# Minibinder substitutions against a peptidase M15C domain-containing protein

Target, a peptidase M15C domain-containing protein: MINSRKIDDLLPVVQDKARKFLELCHENDIDILITSTYRDAESQNALYAQGRTQPGKIVTNAKAGESWHNHRCAFDVVPIVNGKACWDTKNPVWQTIGSLGKEAGLEWAGDWKRFKEFPHFQYTGGKTLAQLRNGERVA

Starting minibinder: QEKLSPKETAKKVSALLAEGEKKGKMIKAYDAAAELVEEQGYSAELAKEIRKEIEKLKKGMPKDVQKTLDAFMKSVLNNQ

Co-folded model of the target and the binder:
């Protein structure tokens, strides 16, 4: 059971983009705390069970294979400004890091029309989750 | 270096995160705390003790700190 926070556990193409993203943010005086990268199927199902068949708050609606994290294609962050984590999505820093992520070649889930996820960045290579679950690869 | 009990591990995790918040060094503290959990080996008992210590640490903290601590718990849940 794996629930990683390490860039090294992303696909190589995603690692390159994540590192560029961190560099761009740092150049803008924003440090990035990476809180999640790869999650395996067992780990994803354990998170899904929380607040359903297990105690706690609901933290995800994705089952195994239904998260880009399961395919080494996504990571979650929080920006650190002046030594403090900023979770307030109304703070302009979120639009700044969203734009920097896109400059690095990532998709920012803060742009999603439904179920926005401001901490979430990903690279899909034009694939769907269904394609990946059926054995296709991003790279 | 020595294997710690789940309770000892959880208390050290809490202390690292508390000091990181106090000193504005949360990235390093978060990573060091996560590495300690990895070094000691994940277990259901360790997860329970970490949750207990983190819930105590959250009391009286600003909302942004509480959310960071929640993210930490999510990131170390069920690792092996």
């Amino acid at each position: 059971m794996i629930n990683s926070r390490k860039i090294d556990d992303l696909l190589p193409v995603v690692q390159d983009k994540a590192r560029k993203f961190l560099e761009l943010c740092h150049e803008n005086d924003i440090d990035i705390l990476i809180t999640s990268t790869y999650r395996d199927a067992e780990s994803q199902n354990a998170l899904y069970a929380q607040g359903r068949t297990q105690p706690g708050k609901i933290v995800t609606n994705a089952k195994a294979g239904e998260s880009w994290h399961n395919h080494r294609c996504a990571f979650d962050v929080v920006p650190i400004v002046n030594g403090k984590a900023c979770w307030d999505t109304k703070n302009p820093v979120w639009q700044t890091i969203g734009s920097l992520g896109k400059e690095a070649g990532l998709e920012w889930a803060g742009d999603w029309k439904r179920f926005k996820e401001f901490p979430h960045f990903q690279y899909t290579g034009g694939k769907t989750l269904a394609q990946l679950r059926n054995g296709e690869r991003v790279a | 270096q020595e294997k710690l009990s789940p309770k000892e591990t959880a208390k050290k995790v809490s202390a690292l995160l508390a000091e990181g918040e106090k000193k504005g060094k949360m990235i390093k503290a978060y990573d060091a705390a996560a590495e300690l959990v990895e070094e000691q080996g994940y277990s259901a008992e360790l997860a329970k003790e970490i949750r207990k210590e983190i819930e105590k640490l959250k009391k009286g903290m600003p909302k942004d700190v509480q959310k960071t601590l929640d993210a930490f718990m999510k990131s170390v849940l069920n690792n092996q």

All complexes described here were computer models, and all binding outcomes were predicted from them, not measured.

## D31E+E35D+D64G+A71G

This mutant was predicted to bind far less strongly than the starting design, which remained the current lead. No reliable complex emerged. Binder Asp31 had formed a salt bridge with target Arg5, which Glu35 only grazed. In the binder's fourth helix, Asp64 had hydrogen-bonded to and packed against target Trp87, and Ala71 had rested on target Thr35 and Trp87. The glycines removed both side chains and may have loosened the helix.

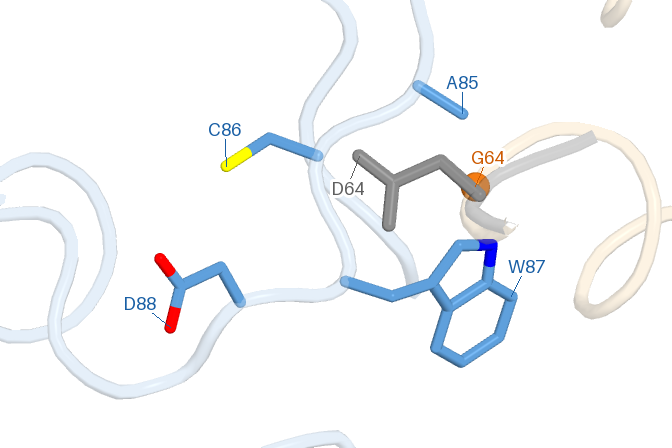
D64G, overlaid on the earlier pose near target Ala85, Trp87 and Asp88, with the old side chain gray, the new residue orange and target residues blue. In every panel, a dashed line is a polar contact in that particular model; some don't hold up in repeat predictions, and the text doesn't count them.

## G24K+A34Y+D64M+K74L

Following these substitutions, predicted binding was greatly reduced, and the model found no dependable pose. Binder Gly24 had skimmed target Gly83, Ala34 had packed against target Arg5, and Lys74 against target Leu47. Larger residues at 24 and 34 may have crowded the interface, and Met64 could not reproduce aspartate's side-chain hydrogen bond to the backbone of target Trp87.

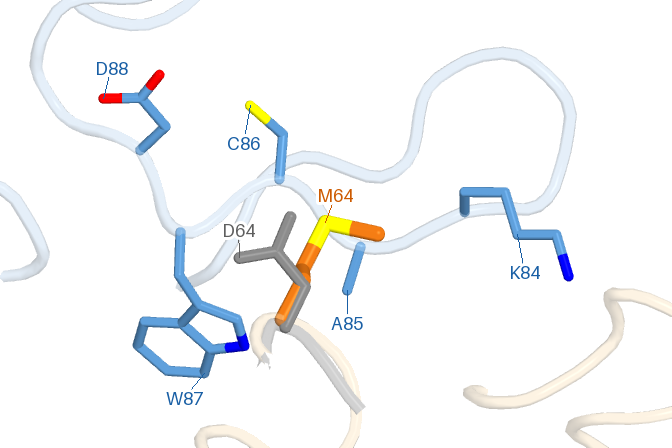
D64M, superimposed on the earlier pose near target Lys84, Ala85 and Trp87.

## T68V+L77M

By the model's reckoning, this mutant was a much weaker binder than the current lead, with no convincing placement. Binder Thr68, in helix 4, had hydrogen-bonded to target Trp87, while Leu77 had no lasting target contact. Valine has threonine's shape without its hydroxyl, so the missing bond was a plausible cause, although Met77 could not be excluded.

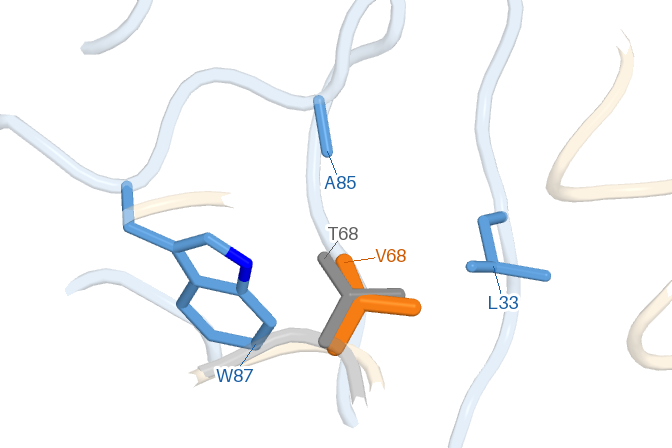
T68V, placed on the earlier pose near target Leu33, Ala85 and Trp87.

## Y30M+A71L

This pair was expected to weaken binding severely, and the complex could not be modeled reliably. Binder Tyr30, in helix 2, had lain against target Leu33, and methionine replaced its flat ring with a flexible chain. Leucine may also have been too large for the spot that binder Ala71 filled against target Thr35 and Trp87.

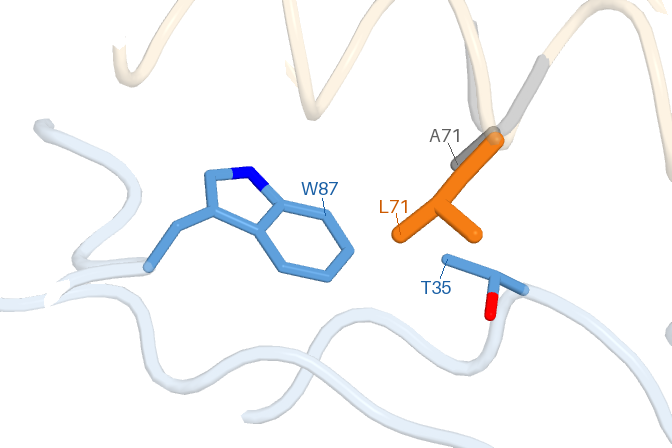
A71L, overlaid on the earlier pose beside target Thr35 and Trp87.

## E2K+Y30F+K67Q+K74L

Following these substitutions, predicted binding was enhanced, and the mutant became the current lead. Binder Phe30 kept the contact with target Leu33 and added target Arg5. Gln67 packed on target Trp87 as lysine had, while Leu74 traded target Leu47 for Val59 and hydrogen-bonded through its backbone to target Asn3. Binder Lys2 made no steady contact.

Elsewhere, binder Gln80 settled against target Met1, while Ala34 and Glu38 lost their packing and salt bridge, respectively, with target Arg5. Less polar side chains may have suited the nonpolar surfaces here, but no substitution could be credited alone. K74L had also been part of an earlier losing mutant.

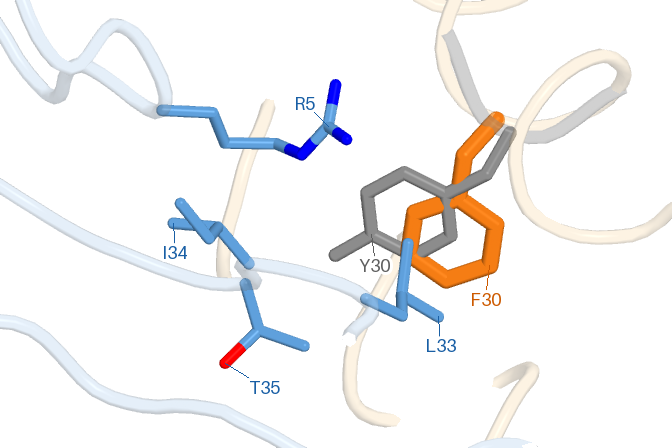
Y30F beside target Arg5, Leu33 and Thr35.

## F30Y+A34S+E38L+R51Q

The model rated this mutant a weaker binder than the current lead. Binder Tyr30 kept phenylalanine's contacts, Ser34 gained a hydrogen bond to target Arg5, and position 51 stayed off the interface. Leu38, however, gave up the salt bridge to target Lys6. Binder Leu74 also lost its bond to target Asn3, Ser75 left target Arg5, and Gln80 left target Met1. These losses apparently outweighed new contacts with target Asn3, Leu47 and Trp87.

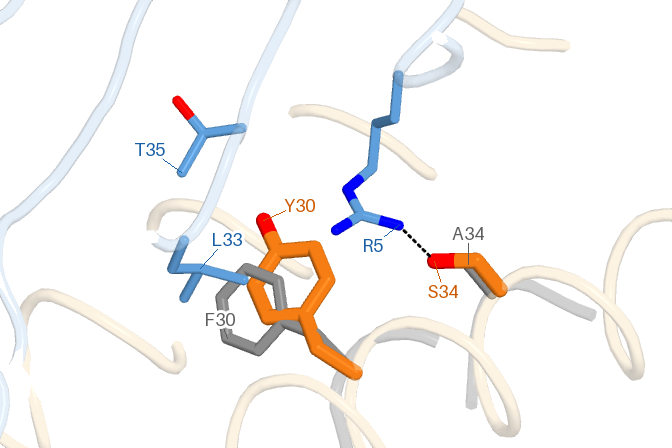
F30Y and A34S near target Arg5, Leu33 and Thr35.

## E21Q+E38M+Q80N

This mutant was predicted to bind much less strongly than the current lead and gave no trustworthy pose. Binder Glu21 had no persistent contact in the lead. Neutral Met38 could not keep the salt bridge with target Lys6, and the shorter Asn80, in the binder's tail, may have packed less well against target Met1.

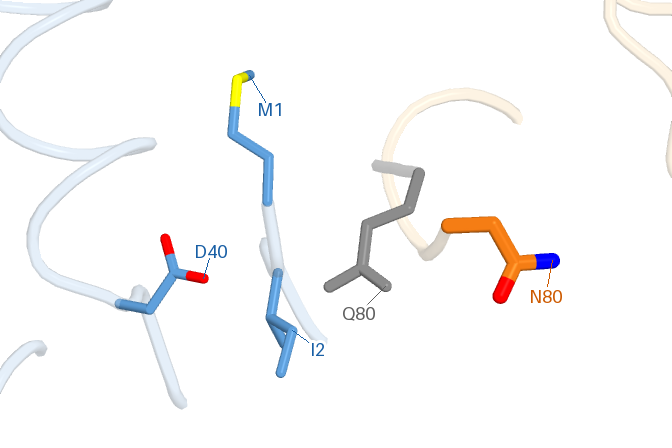
Q80N near target Met1, Ile2 and Asp40.

## E38D+S75V+N78R+Q80L

With these substitutions, predicted binding fell sharply and no clear binding mode remained. Asp38 kept the charge that paired with target Lys6 but had less reach. Binder Ser75 had packed against target Arg5, Gln80 against target Met1, and Asn78 had brushed the target's N-terminus and the helix bearing Leu47. Branched valine, a poor helix former, or the long, charged arginine may have fitted badly.

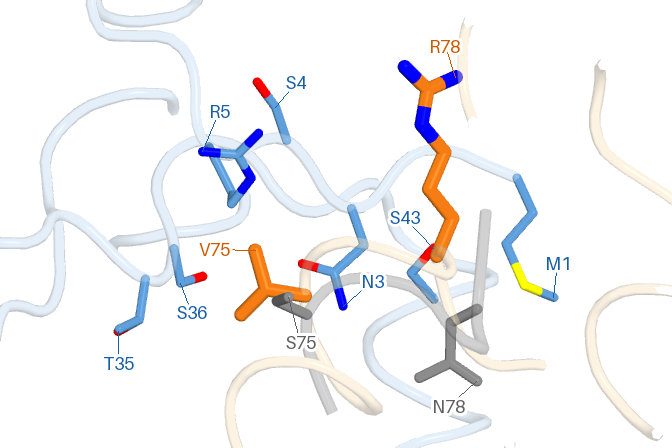
N78R and S75V near target Met1, Asn3, Arg5 and Ser43.

## F30Y+N78A+N79E

According to the model, this mutant was far weaker than the current lead and could not be positioned with confidence. Tyr30 restored a hydroxyl to the ring facing target Arg5 and Leu33, and Ala78 shortened a marginal contact. Binder Asn79 had packed on target Asn3 and hydrogen-bonded to its backbone. Glutamate is longer and has no side-chain hydrogen-bond donor, which may have broken this attachment.

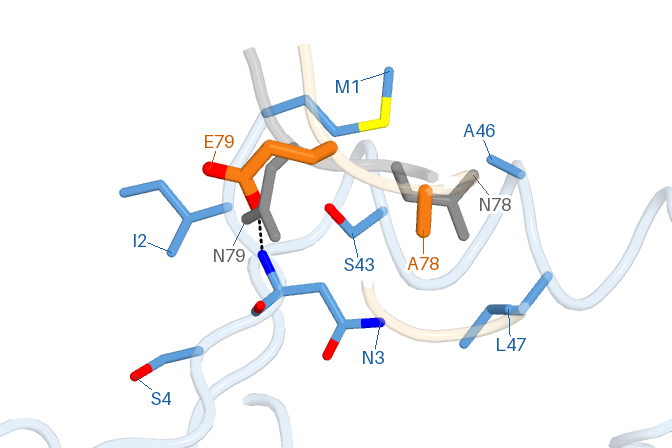
N78A and N79E near target Met1, Asn3, Ser43 and Leu47.

## D31E+D64W+S75Q+Q80Y

This mutant was expected to bind far less strongly than the current lead, and its pose shifted. Binder Gln75 gained hydrogen bonds to target Asn3, but Glu31 lost the salt bridge with target Arg5 despite keeping its charge. Trp64 lay on target Lys84 and Ala85 instead of Trp87, and Tyr80 scarcely reached target Met1. Binder Phe30, Ala71 and Leu74 each lost a contact too, suggesting that the larger side chains had displaced the binder.

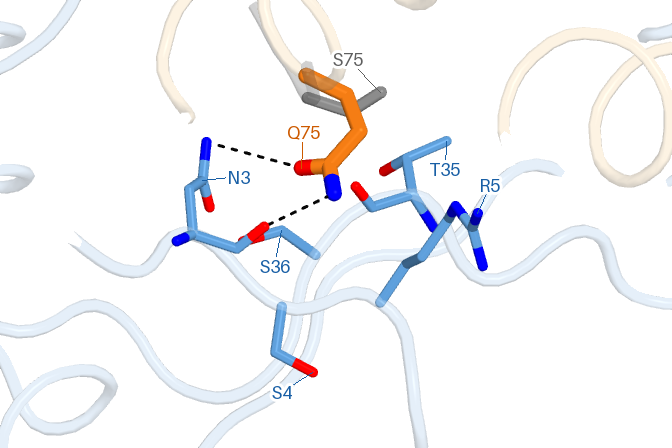
S75Q beside target Asn3, Arg5 and Thr35.

## L17I+E21M+L46E

Following these substitutions, binding was predicted to strengthen, and this mutant took over as the current lead. Met21, in the binder's first helix, packed on target Lys84 and Ala85, where glutamate had no steady contact in the previous lead. Binder Lys25 and Met26 gained backbone-to-backbone hydrogen bonds with target Gly83, and Met26 packed on target Ile80. Meanwhile, binder Phe30 left target Arg5, and Asp64 lost its packing and backbone bond to target Trp87.

Methionine's flexible, nonpolar chain may have helped seat the binder against this target loop. Binder positions 17 and 46 made no regular target contact, though indirect contributions remained possible.

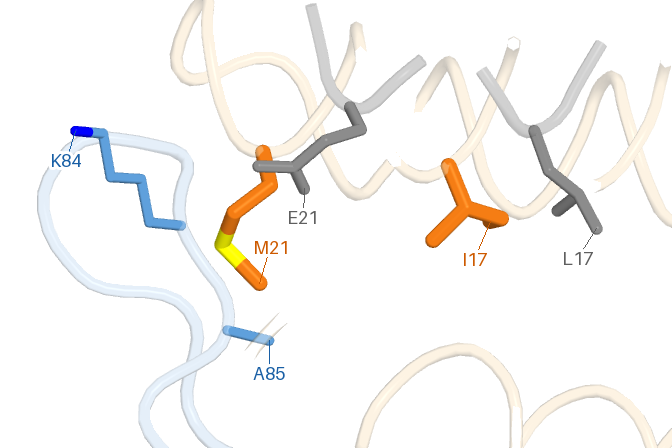
E21M and L17I, with target Lys84 and Ala85.

## M21W+G24Y+K25Y

In the model's estimate, this mutant was a much weaker binder than the current lead. Binder Trp21 packed on target Lys84 and hydrogen-bonded to it through its own backbone, but left Ala85. Tyr24 spread over target Asn82, Gly83 and Lys84, while Tyr25 lost the backbone bond to Gly83. Binder Phe30 and Asp64 regained their contacts, and Ser75 left target Thr35. The three rings may have distorted the close fit between the two loops.

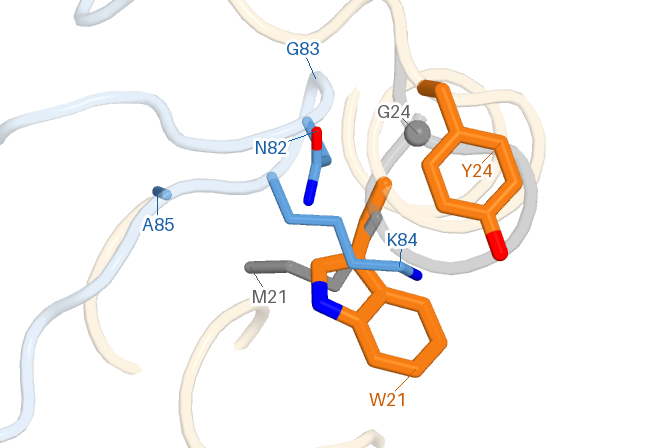
G24Y and M21W against target Asn82, Gly83, Lys84 and Ala85.

## T9I+Y42V

This mutant was predicted to bind more strongly, and it became the current lead. Neither binder position, in helix 1 and a loop respectively, had a steady target contact before or after. Binder Phe30 regained its packing on target Arg5, while Glu38 lost a salt bridge with Arg5 and Ser75 its packing on target Thr35. The contacts did not explain the gain, which may have arisen within the binder's fold.

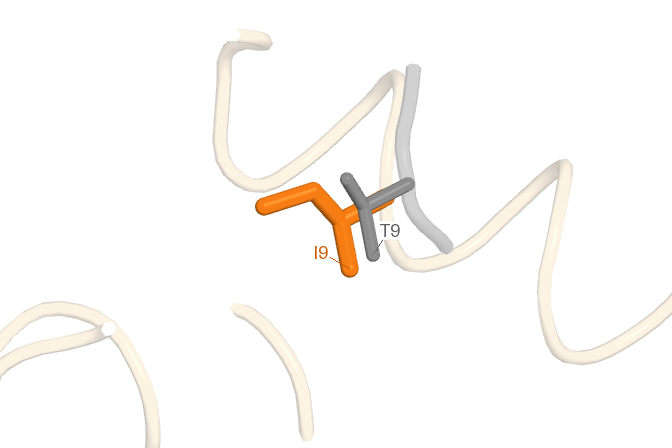
T9I, with no target residue close enough to be drawn.

## M21Y+M26W+V76E+N78F

After these substitutions, predicted binding was much reduced. Binder Glu76 gained a salt bridge with target Arg5, Phe78 packed on target Ala46 and Leu47, and Ile27 reached target Leu33. Trp26 covered target Ile80, Lys84 and Ala85, while Tyr21 kept only Lys84. However, binder positions 25 and 26 both lost their backbone bonds to target Gly83, a loss that the added contacts seemingly could not offset.

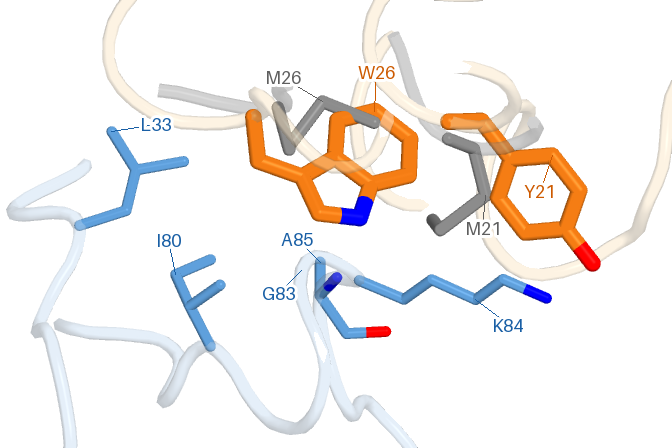
M26W and M21Y near target Ile80, Gly83, Lys84 and Ala85.

## F30Q+D64S+Q80H

The model judged this mutant far weaker than the current lead and settled on no reliable pose. Polar Gln30 removed the ring that had packed on target Arg5 and Leu33, a plausible cause. Binder Asp64 and Gln80 had bonded through their backbones to target Trp87 and Met1, respectively, so the effects of replacing those side chains were harder to infer.

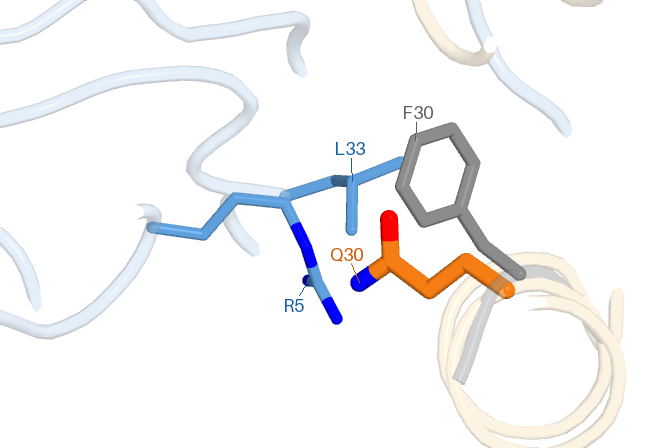
F30Q, superimposed on the earlier pose beside target Arg5 and Leu33.

## M26Y+Q67V+T68F+Q80W

This mutant was expected to bind far less strongly than the current lead, with no credible complex. Binder Met26 had contacted target Ile80 and Gly83, and Gln80 had bonded to target Met1. Both became bulky aromatics. Val67 shortened a side chain that lay on target Trp87, and Phe68, like the earlier valine, lacked the hydroxyl that bonded to that tryptophan.

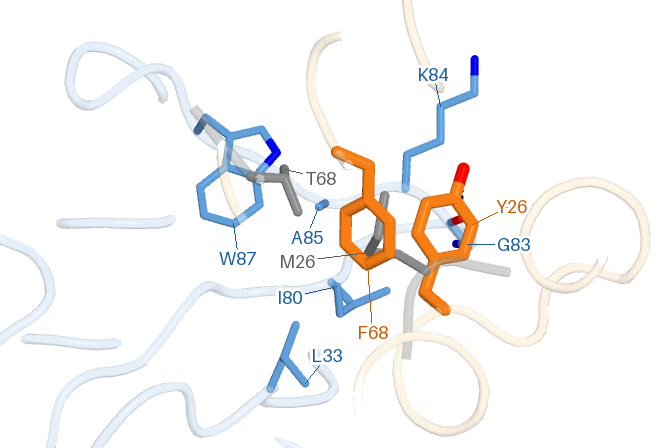
M26Y and T68F near target Leu33, Ile80, Gly83 and Trp87.

## G20N+K25F

Following this pair, predicted binding dropped steeply and the pose became uncertain, so the current lead stood. Binder Gly20 had lain just within reach of target Gly83, and Lys25 had bonded to it backbone to backbone. A side chain at 20 or a ring at 25 may have obstructed that close approach.

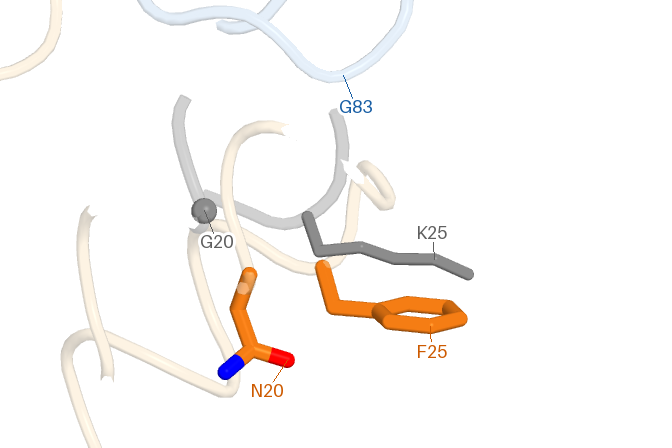
K25F and G20N beside target Gly83.

## Final design

The best design was the T9I+Y42V mutant, which carried E2K+T9I+L17I+E21M+Y30F+Y42V+L46E+K67Q+K74L relative to the start. It was predicted to bind far more strongly than the starting design, and its interface was modeled with confidence.

Final sequence: QKKLSPKEIAKKVSALIAEGMKKGKMIKAFDAAAELVEEQGVSAEEAKEIRKEIEKLKKGMPKDVQQTLDAFMLSVLNNQ

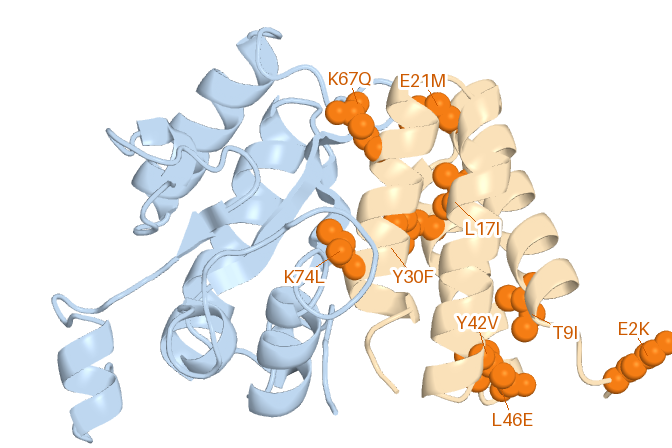
The final complex, with the target pale blue, the binder pale orange and side chains that differ from the start as orange spheres.

## What the predictions favored

Along the target's Ile80 to Ala85 stretch, the predictions favored flexible nonpolar side chains (binder Met21 and Met26), packing from Ile27, and backbone bonds from binder positions 25 and 26 to target Gly83. Every mutant with an aromatic at 21, 24, 25 or 26, or without glycine at 20 or 24, fared much worse.

At target Arg5 and Leu33, the preferred binder residues were an aromatic Phe30 and a short, acidic Asp31. Around target Trp87, they were Asp64, Gln67, the hydroxyl-bearing Thr68 and the small Ala71, for which neither glycine nor leucine appeared in an improved mutant. Binder Leu74 supplied nonpolar packing on target Val59, while the polar Ser75, Asn79 and Gln80 held target Thr35, Asn3 and Met1, respectively.

Because substitutions always came in groups, these preferences were inferences. Overall, the predictions favored modest changes that preserved the hydrogen bonds to target Gly83, Trp87 and Asn3, and disfavored bulky additions that gained contacts at the expense of those bonds.